Interviewer: What surface of the target does the binder cover?

Designer: The target is a GRF-type domain-containing protein from Asteraceae. The binder, an antibody Fv, covers a patch of strands and loops bearing polar and aromatic side chains, plus part of a neighbouring helix.

Interviewer: The target sequence is: MYIPRICKCGLPTVLRTSWTATNPGRRFHCCSKPEQDSCGFNGFYDPPMCPRSVQIIPGLLRNINQVQEVATNNEKELQRSRIFYYSVGWCLECISC

The starting antibody is: VH: EVQLVQSGAEVKKPGSSVKVSCKASGYNFLLSEIHWVRQAPGQGLEWIGEIDTIDGIAKYNQKFKDRATLTVDKSTSTAYMELSSLRSEDTAVYYCARSIGDTPDKYLDVWGQGTLVTVSS VL: DIQMTQSPSSVSASVGDRVTITCKASQSIGNELAWYQQKPGKSPKLLIYKGGNRASGVPSRFSDSGSGTDFTLTISSLQPEDFATYFCQQYFDSPLTFGGGTKVEIK

Co-folded model of the target and the binder:
């Protein structure tokens, strides 16, 4: 699916995602070497950002992060409720014995 | 070693402009954003703006948008901040700092050494 | 703009003391807060970001807690090299804003 370019170093490029203020979510071709040896940026894969998308995406990321925090807390509460349920069920089984 | 090295201290007259440079080394400049922050003597920190090193497009704190200009030179891995119409209250240490461009989280992990700009007659 | 309010503005402490610094945001910022240390004549240095992530080389005696609007930085056992000014910074929304700073000085 992804067709890499050939970097200056001779290796195929990889896709990375920019999260800068002006290119949030825009993918680019990047050198596959570690940061210290990287040839760096090798052109954008995605077309130029729509100005409205640039304005909207940061707010969406903030909303996603907050929803993920709520979901994580809810999962922990469900875990505690399941442990409580199994504990109560085990106690009820003991009483009927 | 990841470094941001800034140009030397400057003494300027009111009404003039100053341009501070910030040269990056030890990492790929195009994988970061460069932020500019100032600190007046004995005061806190004030964010001026940020610039995307790939497209050279900046976003500014509204307080500075009419006087500050952020630019980059990709060929030299150098960012610049120019502040015009200087006043005595612009006397401060000016820092450049980077954030990592592949995360939306704008914490500033590497800072330049600072450039003192003194505005006086 | 999101206002960041730090307290106290200064604290006098001895080596070995536990020091707690608070930072309050004028609106919820989730966990998008960073802490910096600044020694006199030096640039700020990142300590902690995104709720509990210590920057490389930062000792484990530095920790943070909090979310939403109320955050704390704790130094569990103050060392001589920890006498400095500490700043919080939110990165939830533009413009980036900093707390007023807390100076930790020798008692």
């Amino acid at each position: 699916m992804y067709i890499p370019r050939i970097c200056k170093c001779g290796l195929p490029t990889v896709l990375r995602t920019s999260w800068t203020a002006t290119n949030p979510g825009r993918r680019f071709h990047c050198c596959s070497k570690p940061e210290q040896d990287s040839c760096g940026f090798n052109g954008f894969y995605d077309p130029p950002m729509c100005p409205r998308s640039v304005q909207i995406i940061p707010g969406l990321l903030r909303n996603i992060n907050q929803v993920q925090e709520v979901a994580t807390n809810n999962e922990k509460e469900l875990q505690r409720s399941r442990i409580f349920y199994y504990s109560v069920g085990w106690c009820l089984e003991c009483i009927s014995c | 070693e990841v470094q941001l090295v800034q140009s030397g201290a400057e003494v300027k007259k009111p009404g003039s402009s100053v341009k501070v440079s910030c040269k990056a080394s030890g990492y790929n400049f195009l994988l970061s954003e460069i932020h500019w922050v100032r600190q007046a003597p004995g005061q806190g920190l004030e964010w001026i703006g940020e610039i995307d090193t790939i497209d050279g497009i900046a976003k500014y704190n509204q307080k500075f948008k009419d006087r500050a200009t952020l630019t980059v030179d990709k060929s030299t891995s150098t960012a610049y901040m120019e502040l015009s119409s200087l006043r005595s209250e612009d006397t401060a240490v000016y820092y450049c700092a980077r954030s990592i461009g592949d995360t939306p989280d704008k914490y500033l992990d590497v800072w330049g050494q600072g450039t003192l700009v003194t505005v006086s007659s | 703009d999101i206002q960041m309010t730090q307290s106290p503005s200064s604290v006098s402490a001895s080596v070995g003391d536990r020091v707690t610094i608070t930072c309050k945001a004028s609106q919820s910022i989730g966990n998008e807060l960073a802490w910096y240390q600044q020694k006199p004549g030096k640039s700020p240095k990142l300590l902690i970001y995104k709720g509990g992530n210590r920057a490389s080389g930062v000792p484990s005696r530095f920790s943070d807690s909090g979310s939403g609007t109320d955050f704390t930085l704790t130094i569990s056992s103050l060392q001589p090299e920890d006498f400095a000014t500490y700043f919080c910074q939110q990165y939830f929304d533009s413009p980036l804003t900093f707390g007023g700073g807390t100076k930790v000085e020798i008692k």

How should I read the results?

Designer: All structures and binding outcomes here come from computation, not measurement. HC and LC mark the antibody's heavy and light chains, each numbered sequentially. Every mutant is built on and compared with the reference, the best design so far.

Interviewer: What happens with HC D52L and LC E32S?

Designer: The mutant is far inferior by the score and has no reliable pose. In the reference, HC Asp52 in CDR-H2 hydrogen-bonds to target Thr20, Thr22 and Asn23, and LC Glu32 in CDR-L1 to target Asn65. Leucine cannot replace aspartate's bonds, a plausible cause, though the two mutations are not separated here.

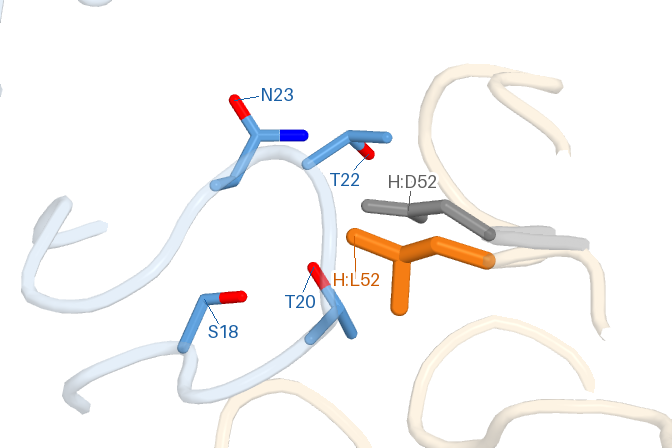
HC D52L laid onto the reference pose, with the old side chain gray, the new one orange, and target Ser18, Thr20, Thr22 and Asn23 blue. In every panel, a dashed line is a polar contact in that particular model; the text goes by what most predictions agree on, which may be fewer bonds.

Interviewer: And HC N28S, in CDR-H1?

Designer: It is favored by the calculation and becomes the reference. Asparagine bonds to the backbone of target Cys39 and rests against Gly40; serine bonds to the backbones of Ser38 and Gly40, suggesting that a shorter polar group fits this loop. HC Asp102 also gains contact with target Phe28.

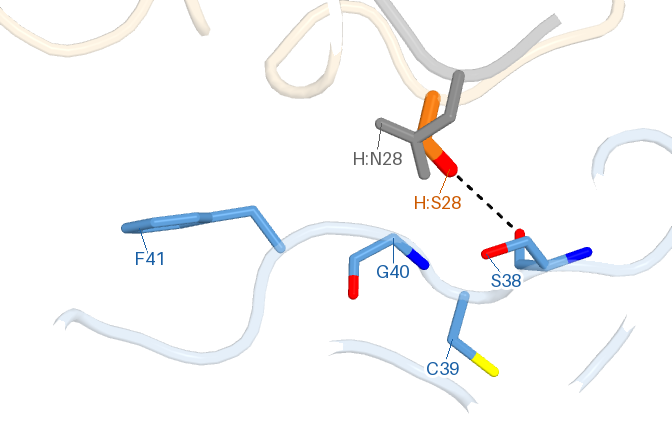
HC N28S beside target Ser38, Cys39, Gly40 and Phe41.

Interviewer: What about HC R98K with HC P104I, both in CDR-H3?

Designer: The pair is predicted to be strongly deleterious. HC Arg98 forms a salt bridge with target Glu35, and HC Pro104 lies against target Trp19. The mutant cannot be placed reliably. Lysine keeps the charge, so losing proline's backbone constraint may matter more.

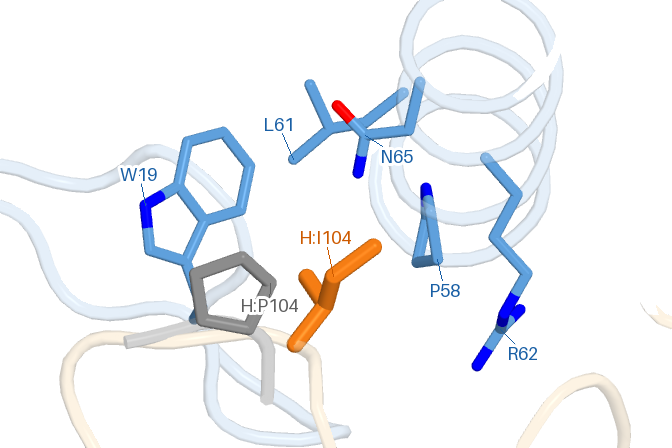
HC P104I near target Trp19, Leu61 and Arg62.

Interviewer: How does HC I54V fare?

Designer: It is predicted to be neutral, so isoleucine stays. Both side chains meet target Phe41 and Phe44 from CDR-H2, and the smaller one apparently covers these rings adequately.

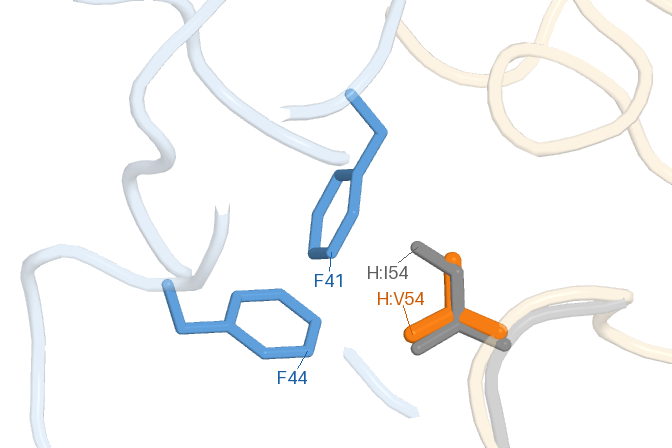
HC I54V with target Phe41 and Phe44.

Interviewer: And HC R98H with LC S28R?

Designer: The score is essentially unchanged, and neither is kept. Histidine loses the salt bridge to target Glu35. In CDR-L1, arginine trades serine's hydrogen bond to target Glu69 for glancing contact with Gln66 and Glu69. HC Gly101 gains a backbone bond to target Thr20, while HC Asp102 leaves target Phe28. The Glu35 bridge looks dispensable, unless these changes offset one another.

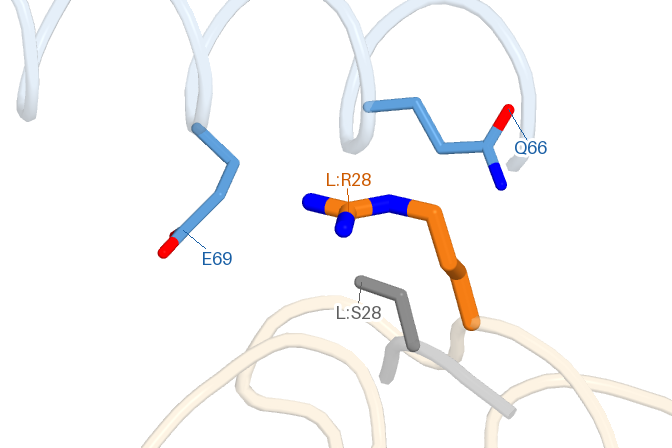
LC S28R with target Gln66 and Glu69.

Interviewer: What of HC L31Y with HC T103L?

Designer: The calculation strongly disfavors them and yields no dependable pose. HC Leu31 in CDR-H1 nestles among target Phe28, Cys30, Gly40 and Phe41, whereas HC Thr103 in CDR-H3 only grazes target Trp19. Tyrosine may be too large for that niche, although either mutation could contribute.

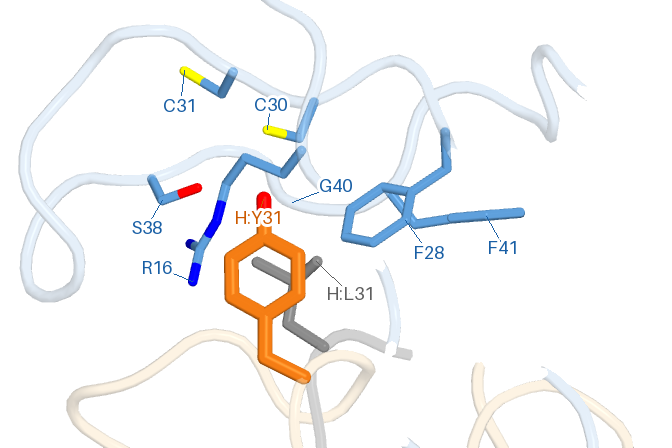
HC L31Y among target Phe28, Cys30, Gly40 and Phe41.

Interviewer: And HC S28Y with HC D52Q?

Designer: This mutant is far inferior by the score, and its placement is uncertain. HC Ser28 and HC Asp52 both hydrogen-bond to target loops through short side chains. Tyrosine adds bulk, while glutamine adds length and removes charge, so either could spoil the fit.

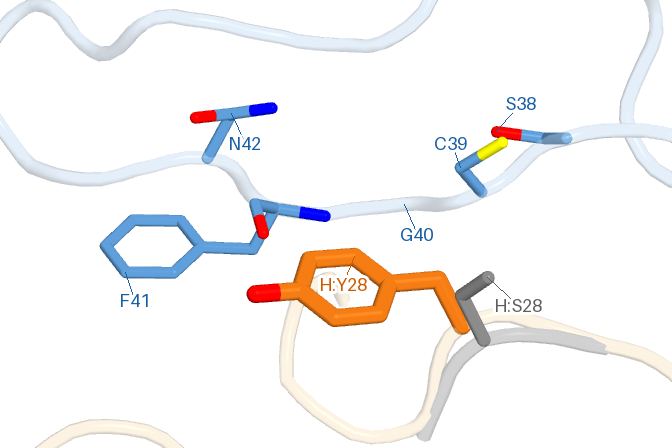
HC S28Y laid onto the reference pose, beside target Ser38, Cys39 and Gly40.

Interviewer: What does HC D55H do?

Designer: It is predicted to be severely deleterious. HC Asp55 in CDR-H2 hydrogen-bonds to target Thr22 and Asn23; with histidine, no trustworthy pose emerges. A bulky, mostly uncharged ring probably cannot stand in for the compact carboxylate.

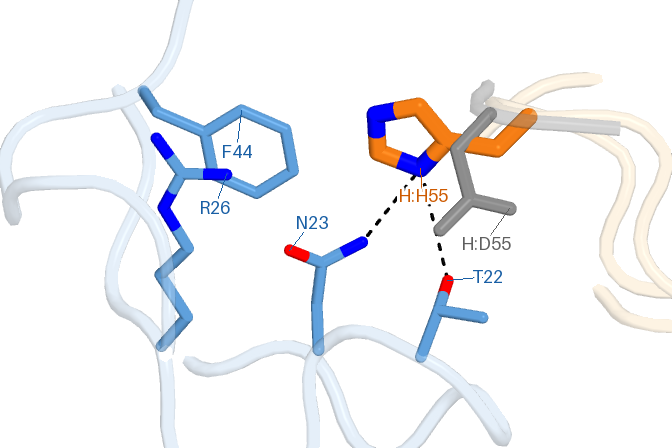
HC D55H near target Thr22, Asn23, Arg26 and Phe44.

Interviewer: And LC G30A, in CDR-L1?

Designer: The modelled interface improves, making this the reference. Glycine hardly reaches target Glu69, but alanine sits against Asn65 and Glu69, its methyl probably filling a gap beside the helix. LC Ser28 also gains hydrogen bonds to target Gln66, and LC Glu32 settles against target Asn65.

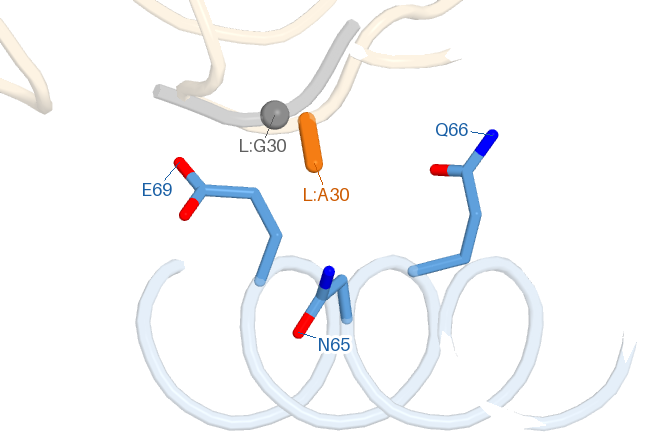
LC G30A with target Asn65, Gln66 and Glu69.

Interviewer: How about HC D55Q?

Designer: It is disfavored by the calculation, so aspartate stays. Glutamine still bonds to target Thr22 and Asn23, while HC Asp52 shifts its packing from target Thr20 to Thr22. Taken with histidine, this suggests that aspartate's size or charge matters beyond hydrogen bonding.

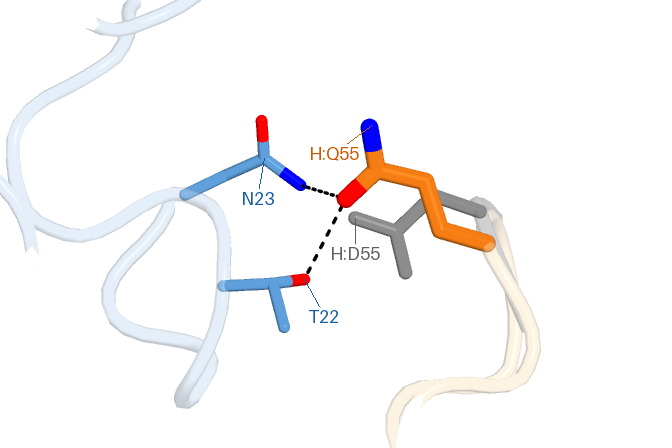
HC D55Q with target Thr22 and Asn23.

Interviewer: And HC L30V, in CDR-H1?

Designer: The modelled interface deteriorates, and leucine remains. Both residues touch target Phe41, so the contacts do not explain the loss. Perhaps the shorter, beta-branched valine meets the ring less snugly.

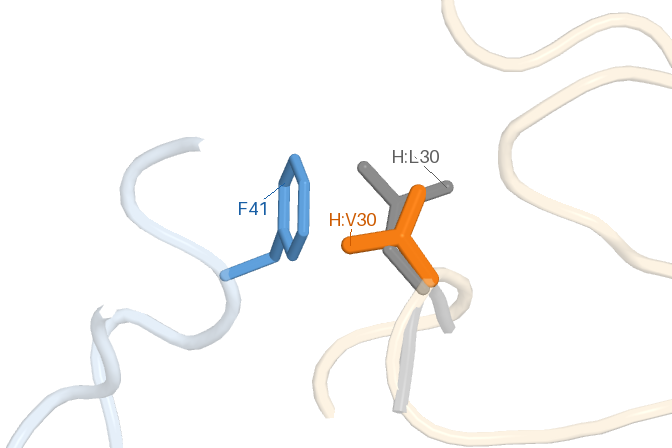
HC L30V beside target Phe41.

Interviewer: What happens with HC G101R and LC E32S?

Designer: The mutant is superior by the score, and both mutations enter the reference. In CDR-H3, arginine keeps glycine's backbone bond with target Trp19, adds hydrogen bonds to Ser18 and Thr20, and lies against those residues and Phe28. Its long stem and polar tip seem suited to this mixed surface. LC Ser32 retains the hydrogen bond to target Asn65 but loses glutamate's packing.

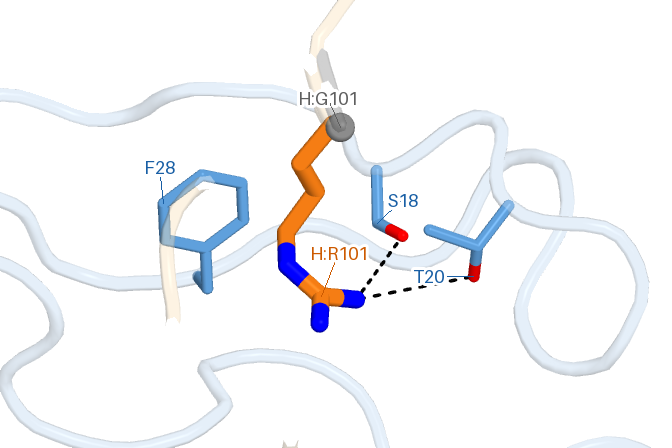
HC G101R with target Ser18, Thr20 and Phe28.

Interviewer: And HC R101Y with HC P104N?

Designer: Together they are predicted to be deleterious, and neither is kept. Tyrosine preserves the backbone bond and meets target Arg16, Thr17 and Phe28, but gives up the bonds to Ser18 and Thr20. Asparagine contacts target Leu61 where proline meets Trp19, and HC Asp102 loses its salt bridge to target Arg16. Any of these losses could contribute.

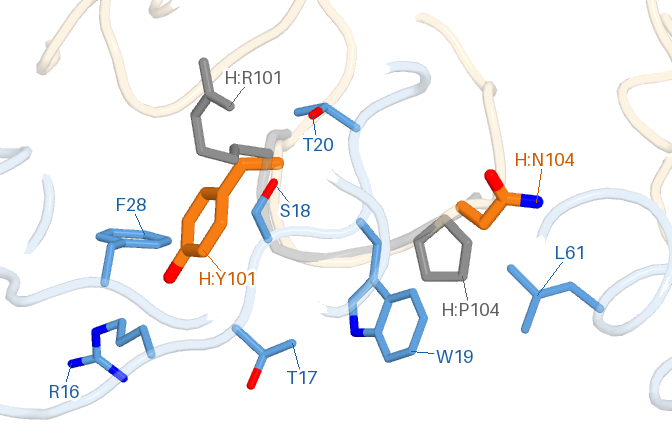
HC R101Y and HC P104N with target Arg16 through Thr20, Phe28 and Leu61.

Interviewer: What about the reversal, LC S32E?

Designer: It is level with the reference by the score, so serine stays. Both residues hydrogen-bond to target Asn65, and glutamate's restored packing makes no evident difference. That points to HC G101R as the source of the earlier paired gain.

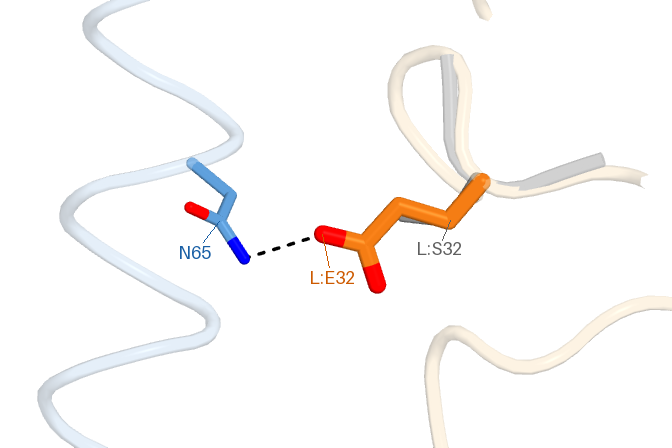
LC S32E beside target Asn65.

Interviewer: And HC S28N with HC D102I?

Designer: The combination is predicted to be neutral, and the reference stands. HC Ser28 now only brushes its target loop, while asparagine bonds to the Cys39 backbone and touches Gly40. In CDR-H3, isoleucine exchanges the salt bridge with target Arg16 for packing against Arg16 and Phe28. Each mutation may be harmless, or their effects may cancel.

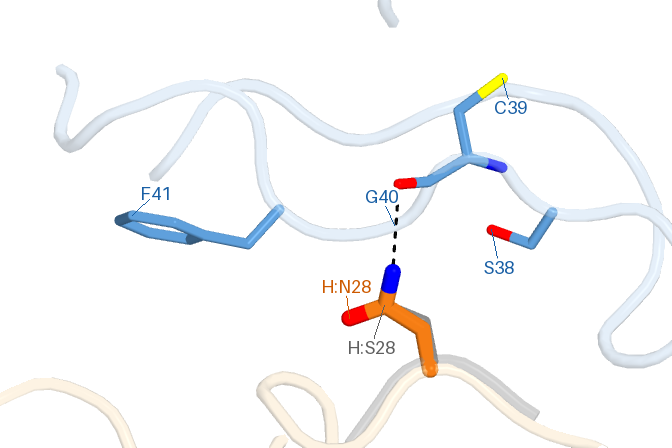
HC S28N beside target Ser38, Cys39, Gly40 and Phe41.

Interviewer: How do HC D52H and HC D102N fare?

Designer: They are heavily disfavored by the calculation, with no credible pose. Histidine replaces the aspartate that bonds to target Thr20, Thr22 and Asn23, and asparagine removes the charge paired with target Arg16. Every mutant replacing HC Asp52 falls sharply, which implicates that position, although each carries a second mutation.

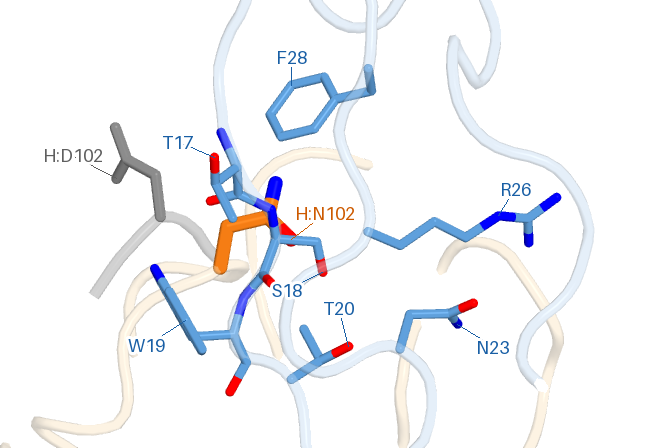
HC D102N laid onto the reference pose, near target Thr17, Ser18, Trp19 and Phe28.

Interviewer: Which design is best overall?

Designer: The one carrying HC N28S, HC G101R, LC G30A and LC E32S. It is far superior to the start by the score, and its interface is predicted with confidence.

Its sequence is: VH: EVQLVQSGAEVKKPGSSVKVSCKASGYSFLLSEIHWVRQAPGQGLEWIGEIDTIDGIAKYNQKFKDRATLTVDKSTSTAYMELSSLRSEDTAVYYCARSIRDTPDKYLDVWGQGTLVTVSS VL: DIQMTQSPSSVSASVGDRVTITCKASQSIANSLAWYQQKPGKSPKLLIYKGGNRASGVPSRFSDSGSGTDFTLTISSLQPEDFATYFCQQYFDSPLTFGGGTKVEIK

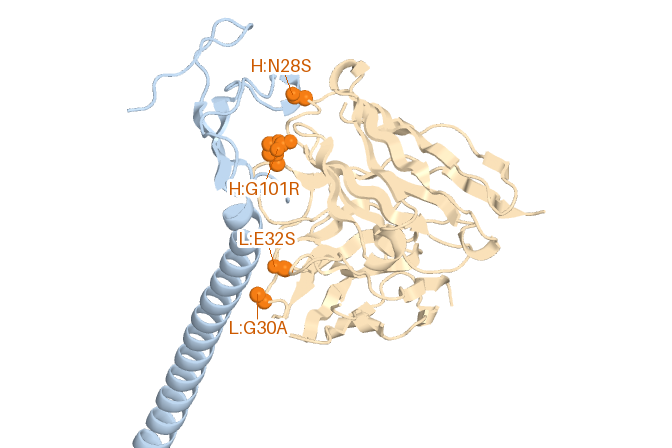
The whole final complex, with the target pale blue, the binder pale orange and side chains that differ from the start as orange spheres.

Interviewer: So what does this target want from a binder?

Designer: The predictions favor compact acids, HC Asp52 and HC Asp55, at the target loop from Thr20 to Asn23. They favor aliphatic residues over the target's phenylalanines: leucine at HC 30 and HC 31, and isoleucine or valine at HC 54. In CDR-H3 they prefer HC Arg101 across target Ser18, Thr20 and Phe28, probably with HC Pro104 against target Trp19. Small residues suit the edges: alanine at LC 30 and, less certainly in the final setting, serine at HC 28. LC 32 accepts serine or glutamate, and the salt bridges from HC 98 and HC 102 appear negotiable.

They argue against histidine or glutamine at HC 55 and valine at HC 30. On the weaker evidence of paired mutations, they also discourage replacing HC Asp52 or HC Pro104, or putting a large aromatic at HC 31.